# Designing a minibinder against a recombinase zinc beta ribbon protein

The target was a recombinase zinc beta ribbon domain-containing protein from Bacillota, possibly just one domain of it.

Target sequence: MSLLKGLIYCSKCGKKHKFKKRAKKHTYVCSTYDNYGANHCSRNQINEDEVLWLISGHFNIFEDEIDRSFIQDNISKIIGNPESEEVKVIYKNGEESIYSSSLIIR

Starting binder: DAFELLRRTFRRLQILMREVIEREGLSPNAGLEEFSEEDVEEIRRALIPDLEELIRRGVVFEGRPSGAQFQAMAELQELVQQ

Backbone model:
């Protein structure tokens, strides 16, 4: 189930992200990029598990306590910036969580 | 991979903190500053292998997350890096 569908926006073009299931991984990519290619926008891939992890810590709950109803009740929108590589989660109470998509070094 | 290690370590921290919160009747939002020194030390000892592996891999969390559990994670990682 795509928990974040309809909530993710690309900061470069302003359009929503599209859900893409790859094997067992839920991802979201800029719809402009997906429809028209790299000359029109950036892929700006956002991984659902990373966003859910950030949300879980914001509310002090386990990731598996997050379902679609919880998301709809608590999340206003999510903005991916492909140029800074930051992802911002905006909560309905006006708070924000931000992470860099490059936060993991291997 | 590095994110999965971070995610698993955080989940273990969440479990340990929730156990203390429930046992001691603390706020669901309690951070480590509200825990006894004995409970904090127990959590630290339980997580040392995981935290050392994160440090060895160079896993760095960058961002402005909010929540007492993320703050606790950052504090514990910093202590182990000493």
């Amino acid at each position: 189930m795509s928990l974040l569908k309809g909530l993710i926006y690309c900061s470069k073009c302003g359009k929503k992200h599209k859900f893409k299931k790859r094997a067992k991984k839920h991802t979201y990519v800029c719809s402009t990029y997906d429809n028209y290619g790299a000359n029109h926008c950036s892929r700006n891939q956002i991984n659902e598990d990373e966003v859910l992890w950030l949300i879980s810590g914001h509310f002090n709950i386990f990731e598996d306590e997050i379902d679609r109803s919880f998301i709809q009740d608590n999340i206003s929108k999510i903005i991916g910036n492909p140029e800074s590589e930051e992802v911002k989660v905006i909560y309905k109470n006006g708070e924000e969580s931000i992470y860099s998509s490059s936060l993991i070094i291997r | 991979d590095a994110f999965e290690l971070l995610r698993r370590t955080f989940r273990r921290l969440q479990i340990l903190m929730r156990e203390v919160i429930e046992r001691e009747g603390l706020s669901p939002n309690a951070g480590l500053e509200e825990f006894s020194e004995e409970d904090v030390e127990e959590i630290r000892r339980a997580l040392i292998p995981d935290l050392e592996e994160l440090i060895r891999r160079g896993v760095v969390f960058e961002g402005r997350p909010s929540g007492a559990q993320f703050q606790a994670m950052a504090e514990l990682q910093e202590l182990v890096q000493q």

All structures and binding changes described here were predicted by computer, not measured in the lab.

## Step 1: R12K

R12K, in the binder's first helix, came out level with the parent sequence in the prediction. Neither arginine nor lysine kept a steady hold on the target, and the positive charge was conserved.

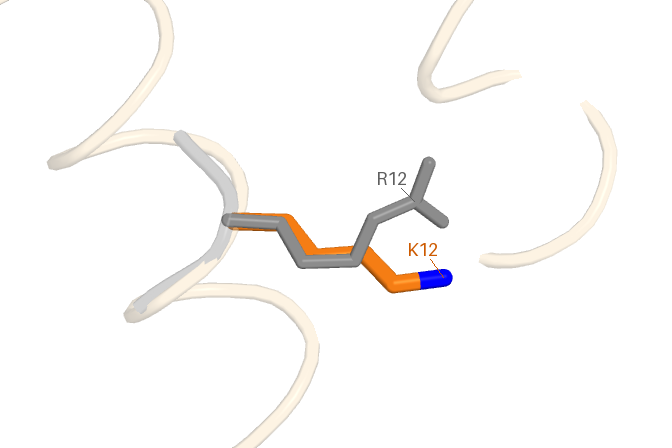
R12K, with no target residue near enough to draw; close-ups show old side chains in gray, new ones in orange and target residues in blue. The close-ups each come from a single predicted structure, whose polar contacts are dashed; only those that persist from model to model count as bonds in the text.

## Step 2: E62D

Shortening a side chain on the binder's strand with E62D left the prediction essentially unchanged. Glu62 had made a backbone hydrogen bond with target Ser100, whereas Asp62 rested against target Leu103. Binder Arg64 also lost its backbone bond to target Ile98, but new packing by binder Val59 and Pro65 may have compensated.

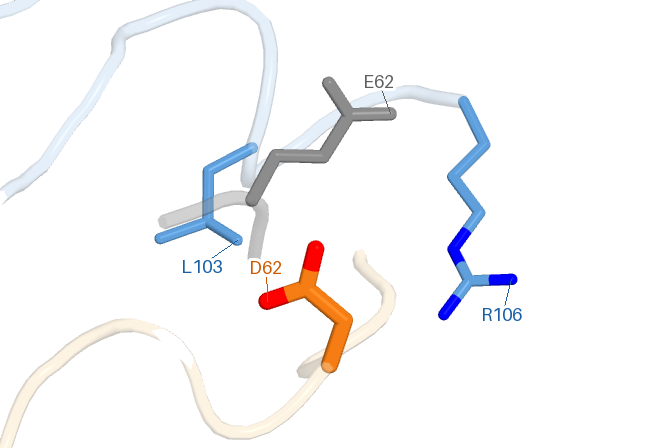
E62D near target Leu103 and Arg106, with the old binder overlaid on the new pose.

## Step 3: E62R

The charge reversal E62R also finished about even. Arg62 kept the backbone bond to target Ser100 and added packing against that residue and Ile104. Backbone bonds need no particular side-chain charge, which probably explains the tolerance in this pose.

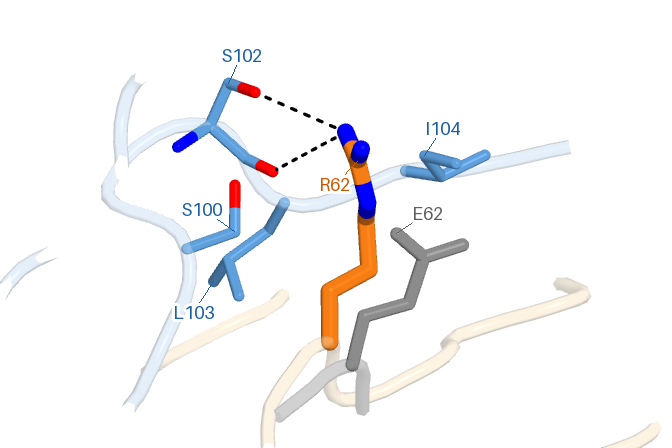
E62R beside target Ser100, Ser102, Leu103 and Ile104.

## Step 4: Q14F

Q14F, in the first helix, came out far behind in the prediction. Gln14 had hydrogen-bonded to the backbone of target Ile61 while lying against target Phe62. A phenyl ring cannot make that bond, though the variant's pose was too uncertain to show what happened instead.

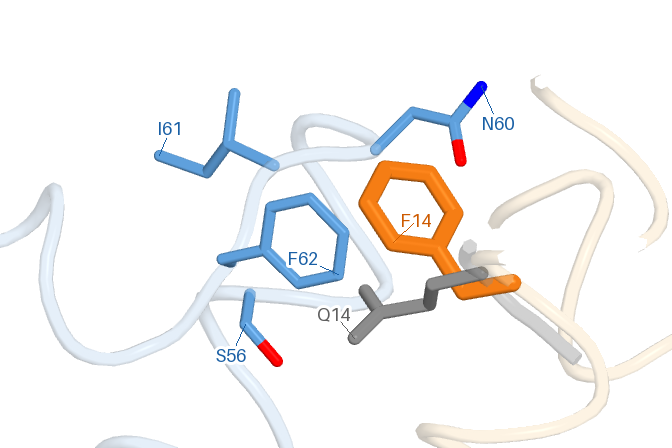
Q14F with target Ser56, Asn60, Ile61 and Phe62.

## Step 5: R57F

With R57F, in the second helix, the design was neither ahead nor behind. Arg57 had only grazed target Ile105 and Arg106, and Phe57 found no lasting partner, suggesting that this position contributed little.

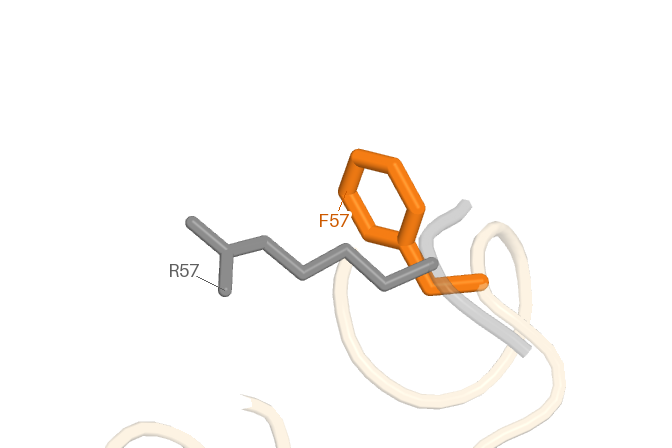
R57F, with no target residue close enough to show.

## Step 6: F70Y

F70Y put the design far behind the parent sequence in the prediction. Phe70, in the third helix, had nestled against target Trp53, Leu54 and Gly57. Tyr70 kept that packing and hydrogen-bonded to their backbone, while binder Arg7 lost its salt bridge to target Asp49. Burying a hydroxyl against a helix whose backbone is already hydrogen-bonded may have cost more than it returned.

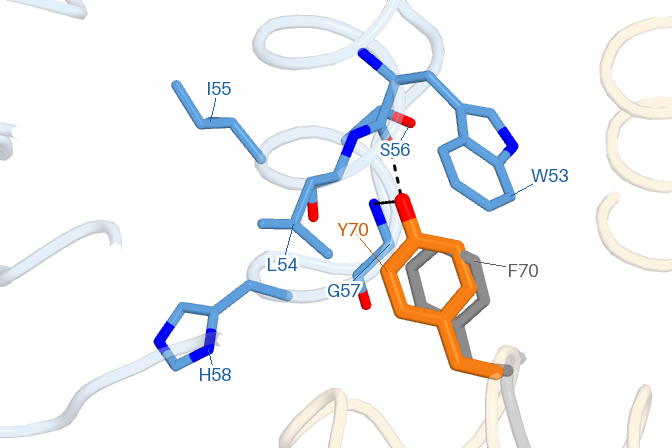
F70Y against the target stretch from Trp53 to His58.

## Step 7: F3Y

F3Y, near the start of the first helix, likewise fell far behind. Phe3 had lain against target Asp49, Glu50 and Trp53. The site may have had no room for an added hydroxyl, but no reliable pose emerged to support that inference.

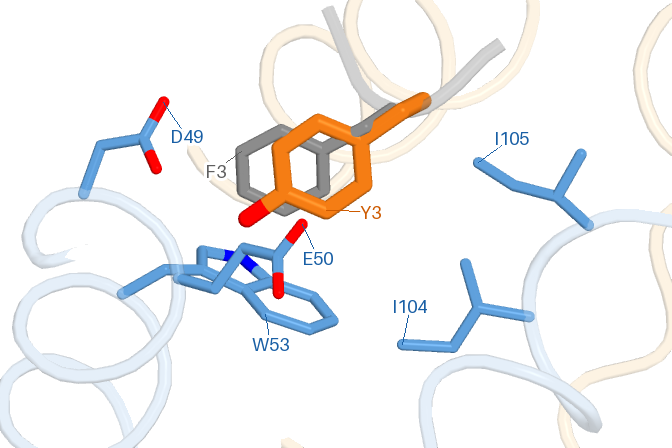
F3Y among target Asp49, Glu50, Trp53, Ile104 and Ile105.

## Step 8: V59I

The prediction scarcely moved for V59I, in the loop before the binder's strand. Val59 had brushed target Ile104, and the larger isoleucine merely brushed Ile105 as well.

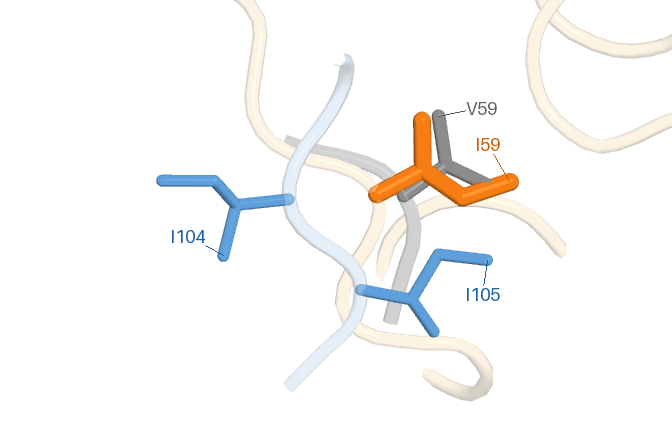
V59I near target Ile104 and Ile105.

## Step 9: F3L

F3L came out behind in the prediction. Leu3 still met target Glu50 and Trp53 and reached Leu103, but no longer touched Asp49. The binder's strand also changed partners, losing its backbone bonds to target Ile98 and Ser100 and pairing with Leu103. Leucine was greasy enough, but probably lacked the shape of phenylalanine's flat ring.

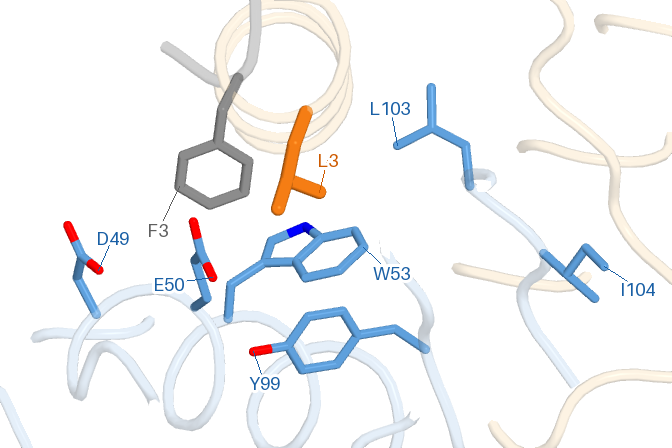
F3L with target Asp49, Glu50, Trp53, Tyr99, Leu103 and Ile104.

## Step 10: Q14W

Q14W, in the first helix, ended far behind the parent sequence. Trp14 lay against target Asn60 and Phe62 but lacked glutamine's bond to the Ile61 backbone. Binder Arg7 lost its salt bridge to target Asp49, and binder Phe10 left target Gly57. Both aromatic edits here suggested that the site preferred a slender hydrogen-bonding side chain.

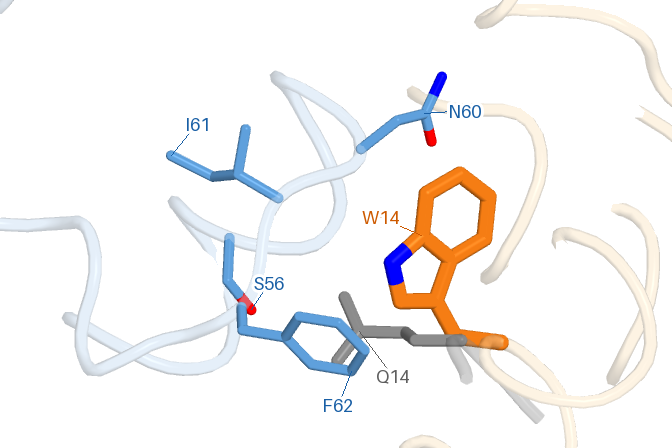
Q14W beside target Ser56, Asn60, Ile61 and Phe62.

## Step 11: R18Y

R18Y, further along the first helix, came out far ahead in the prediction and became the parent sequence. Arg18 had leaned on target Phe62 and formed a salt bridge with target Glu65. Tyr18 gave up the bridge, stayed against Phe62 and hydrogen-bonded to the backbone of target Asn60. Its ring and hydroxyl plausibly suited a loop offering both an aromatic surface and backbone partners.

The binder's strand also traded its backbone bonds with target Ile98 and Ser100 for bonds to Leu103 and Ile105. A similar rearrangement had accompanied F3L, so it was no guarantee of a gain.

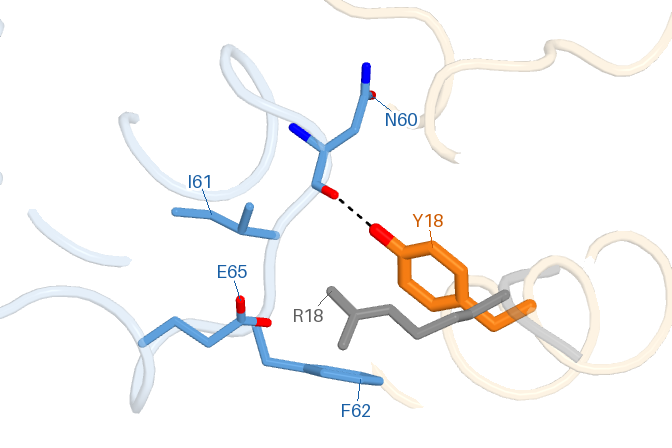
R18Y with target Asn60, Ile61, Phe62 and Glu65.

## Step 12: E75R

E75R, in the third helix, moved ahead in the prediction and joined R18Y in the parent sequence. Neither residue made steady contact with the target, so the contacts did not explain the gain. A long-range effect of charge on the target's acidic face was one possibility.

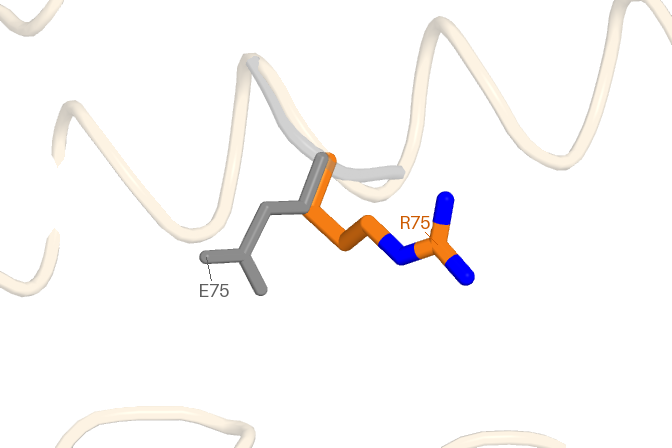
E75R, with no target residue within drawing range.

## Step 13: F70N

The prediction placed F70N far behind. Of the three target residues that binder Phe70 had covered, Asn70 touched only Gly57, abandoning Trp53 and Leu54. Together with F70Y, this suggested that the patch needed a large, wholly nonpolar side chain.

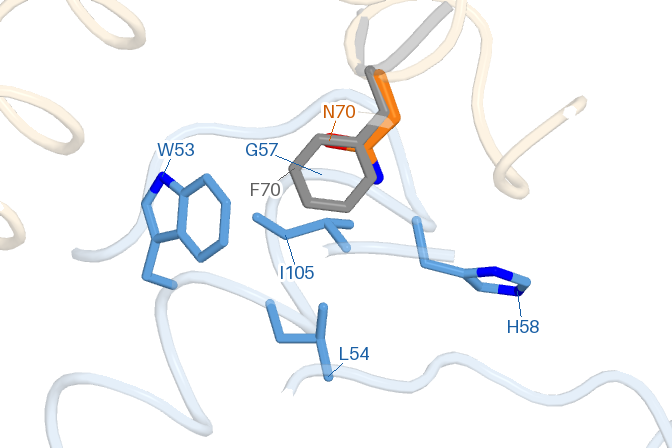
F70N near target Trp53, Leu54, Gly57, His58 and Ile105.

## Step 14: E62F

E62F trailed the parent sequence in the prediction. In the rearranged strand, binder Glu62 had packed against target Arg106 and formed a salt bridge with it. Phe62 lost both interactions, while keeping the packing on target Ile104 and the backbone bond to Ile105. Charge, apparently dispensable in the earlier pose, seemed to matter once it had a partner.

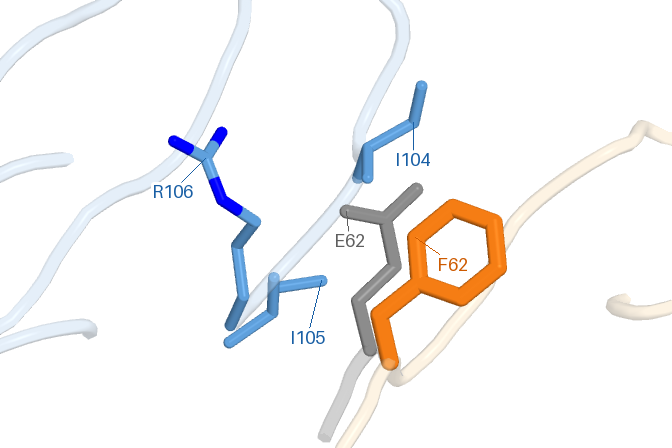
E62F alongside target Ile104, Ile105 and Arg106.

## Step 15: F3V

F3V left the design far behind in the prediction. Binder Phe3 had by then spanned target Asp49, Glu50, Trp53 and Tyr99, but Val3 reached only Glu50. Valine is small and a weak helix former. With tyrosine and leucine also behind, the site appeared to fit phenylalanine closely.

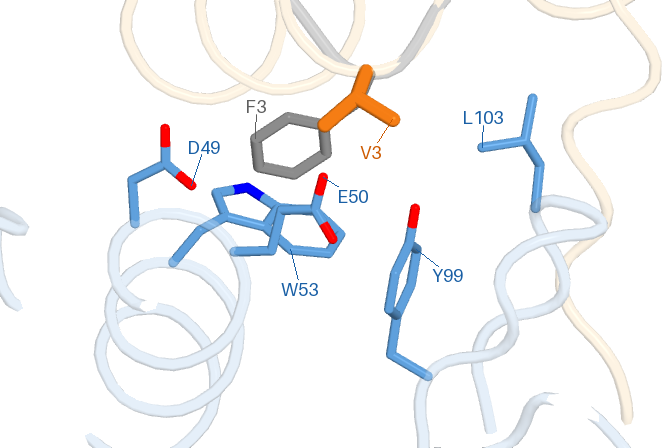
F3V with target Asp49, Glu50, Trp53, Tyr99 and Leu103.

## Step 16: S66T

S66T, in the loop after the binder's strand, came out far behind. Ser66 had hydrogen-bonded to target His58, whereas Thr66 only pressed against it, and binder Arg11 lost its salt bridge to target Asp64. The added methyl group may have kept the hydroxyl from lining up.

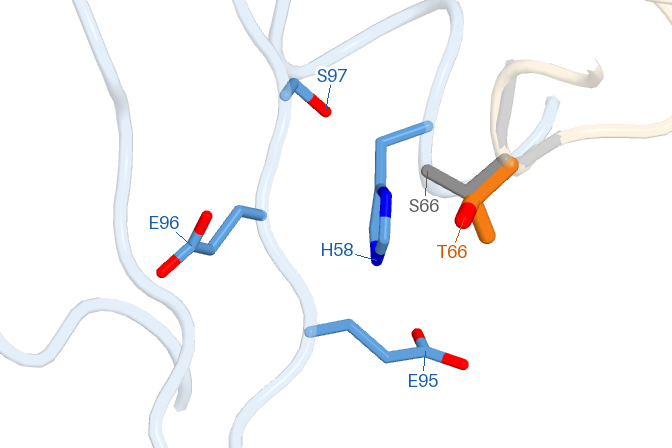
S66T near target His58, Glu95, Glu96 and Ser97.

## Step 17: G58A

With G58A, in the loop before the strand, the prediction fell far behind. Binder Gly58 had barely reached target Ser102 and Leu103, and Ala58 only skimmed Arg106. Yet the pose shifted, and the binder lost contacts with target Asp64, Tyr99 and Leu103. The loop may have needed backbone angles that glycine adopts most easily.

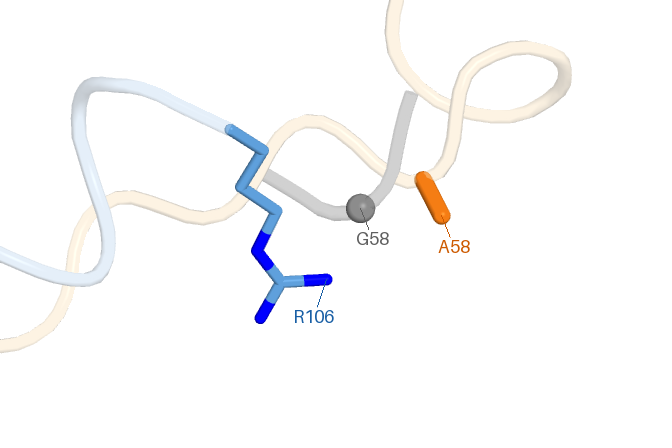
G58A near target Arg106, with the old binder overlaid on the new pose.

## The final design

The best design carried R18Y and E75R. It came out far ahead of the starting binder in the prediction, with a confidently modelled interface.

Final binder: DAFELLRRTFRRLQILMYEVIEREGLSPNAGLEEFSEEDVEEIRRALIPDLEELIRRGVVFEGRPSGAQFQAMARLQELVQQ

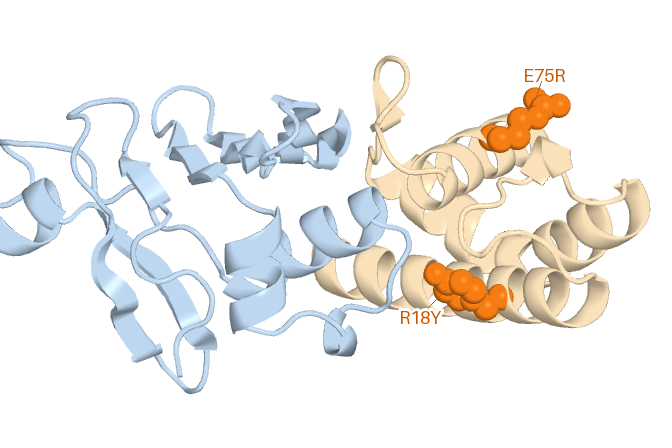
The final complex, with the target in pale blue, the binder in pale orange and the changed side chains as orange spheres.

## What this target wanted from a binder

The predictions favored nonpolar cover for the target helix around Trp53, supplied by binder Phe3, Leu6, Phe10 and Phe70. At positions 3 and 70, phenylalanine was preferred to both tyrosine and smaller side chains.

At the target's Asn60 to Phe62 loop, they favored packing combined with hydrogen bonds to the backbone: a slender glutamine at binder position 14 and a tyrosine at 18. Nearby, binder Ser66 bonded to target His58.

The favored pose paired the binder's strand with target Leu103 to Ile105, with glycine at binder position 58 and an acidic Glu62 facing target Arg106. Binder Arg7 and Arg11, never edited, met target Asp49, Glu63 and Asp64. Arginine at binder position 75 helped for reasons that remained unclear, while positions 12, 57 and 59 tolerated the edits tried.

The predictions argued against polar groups or smaller side chains at binder positions 3 and 70, aromatic rings at 14 and 62, and even one extra methyl group at 58 or 66.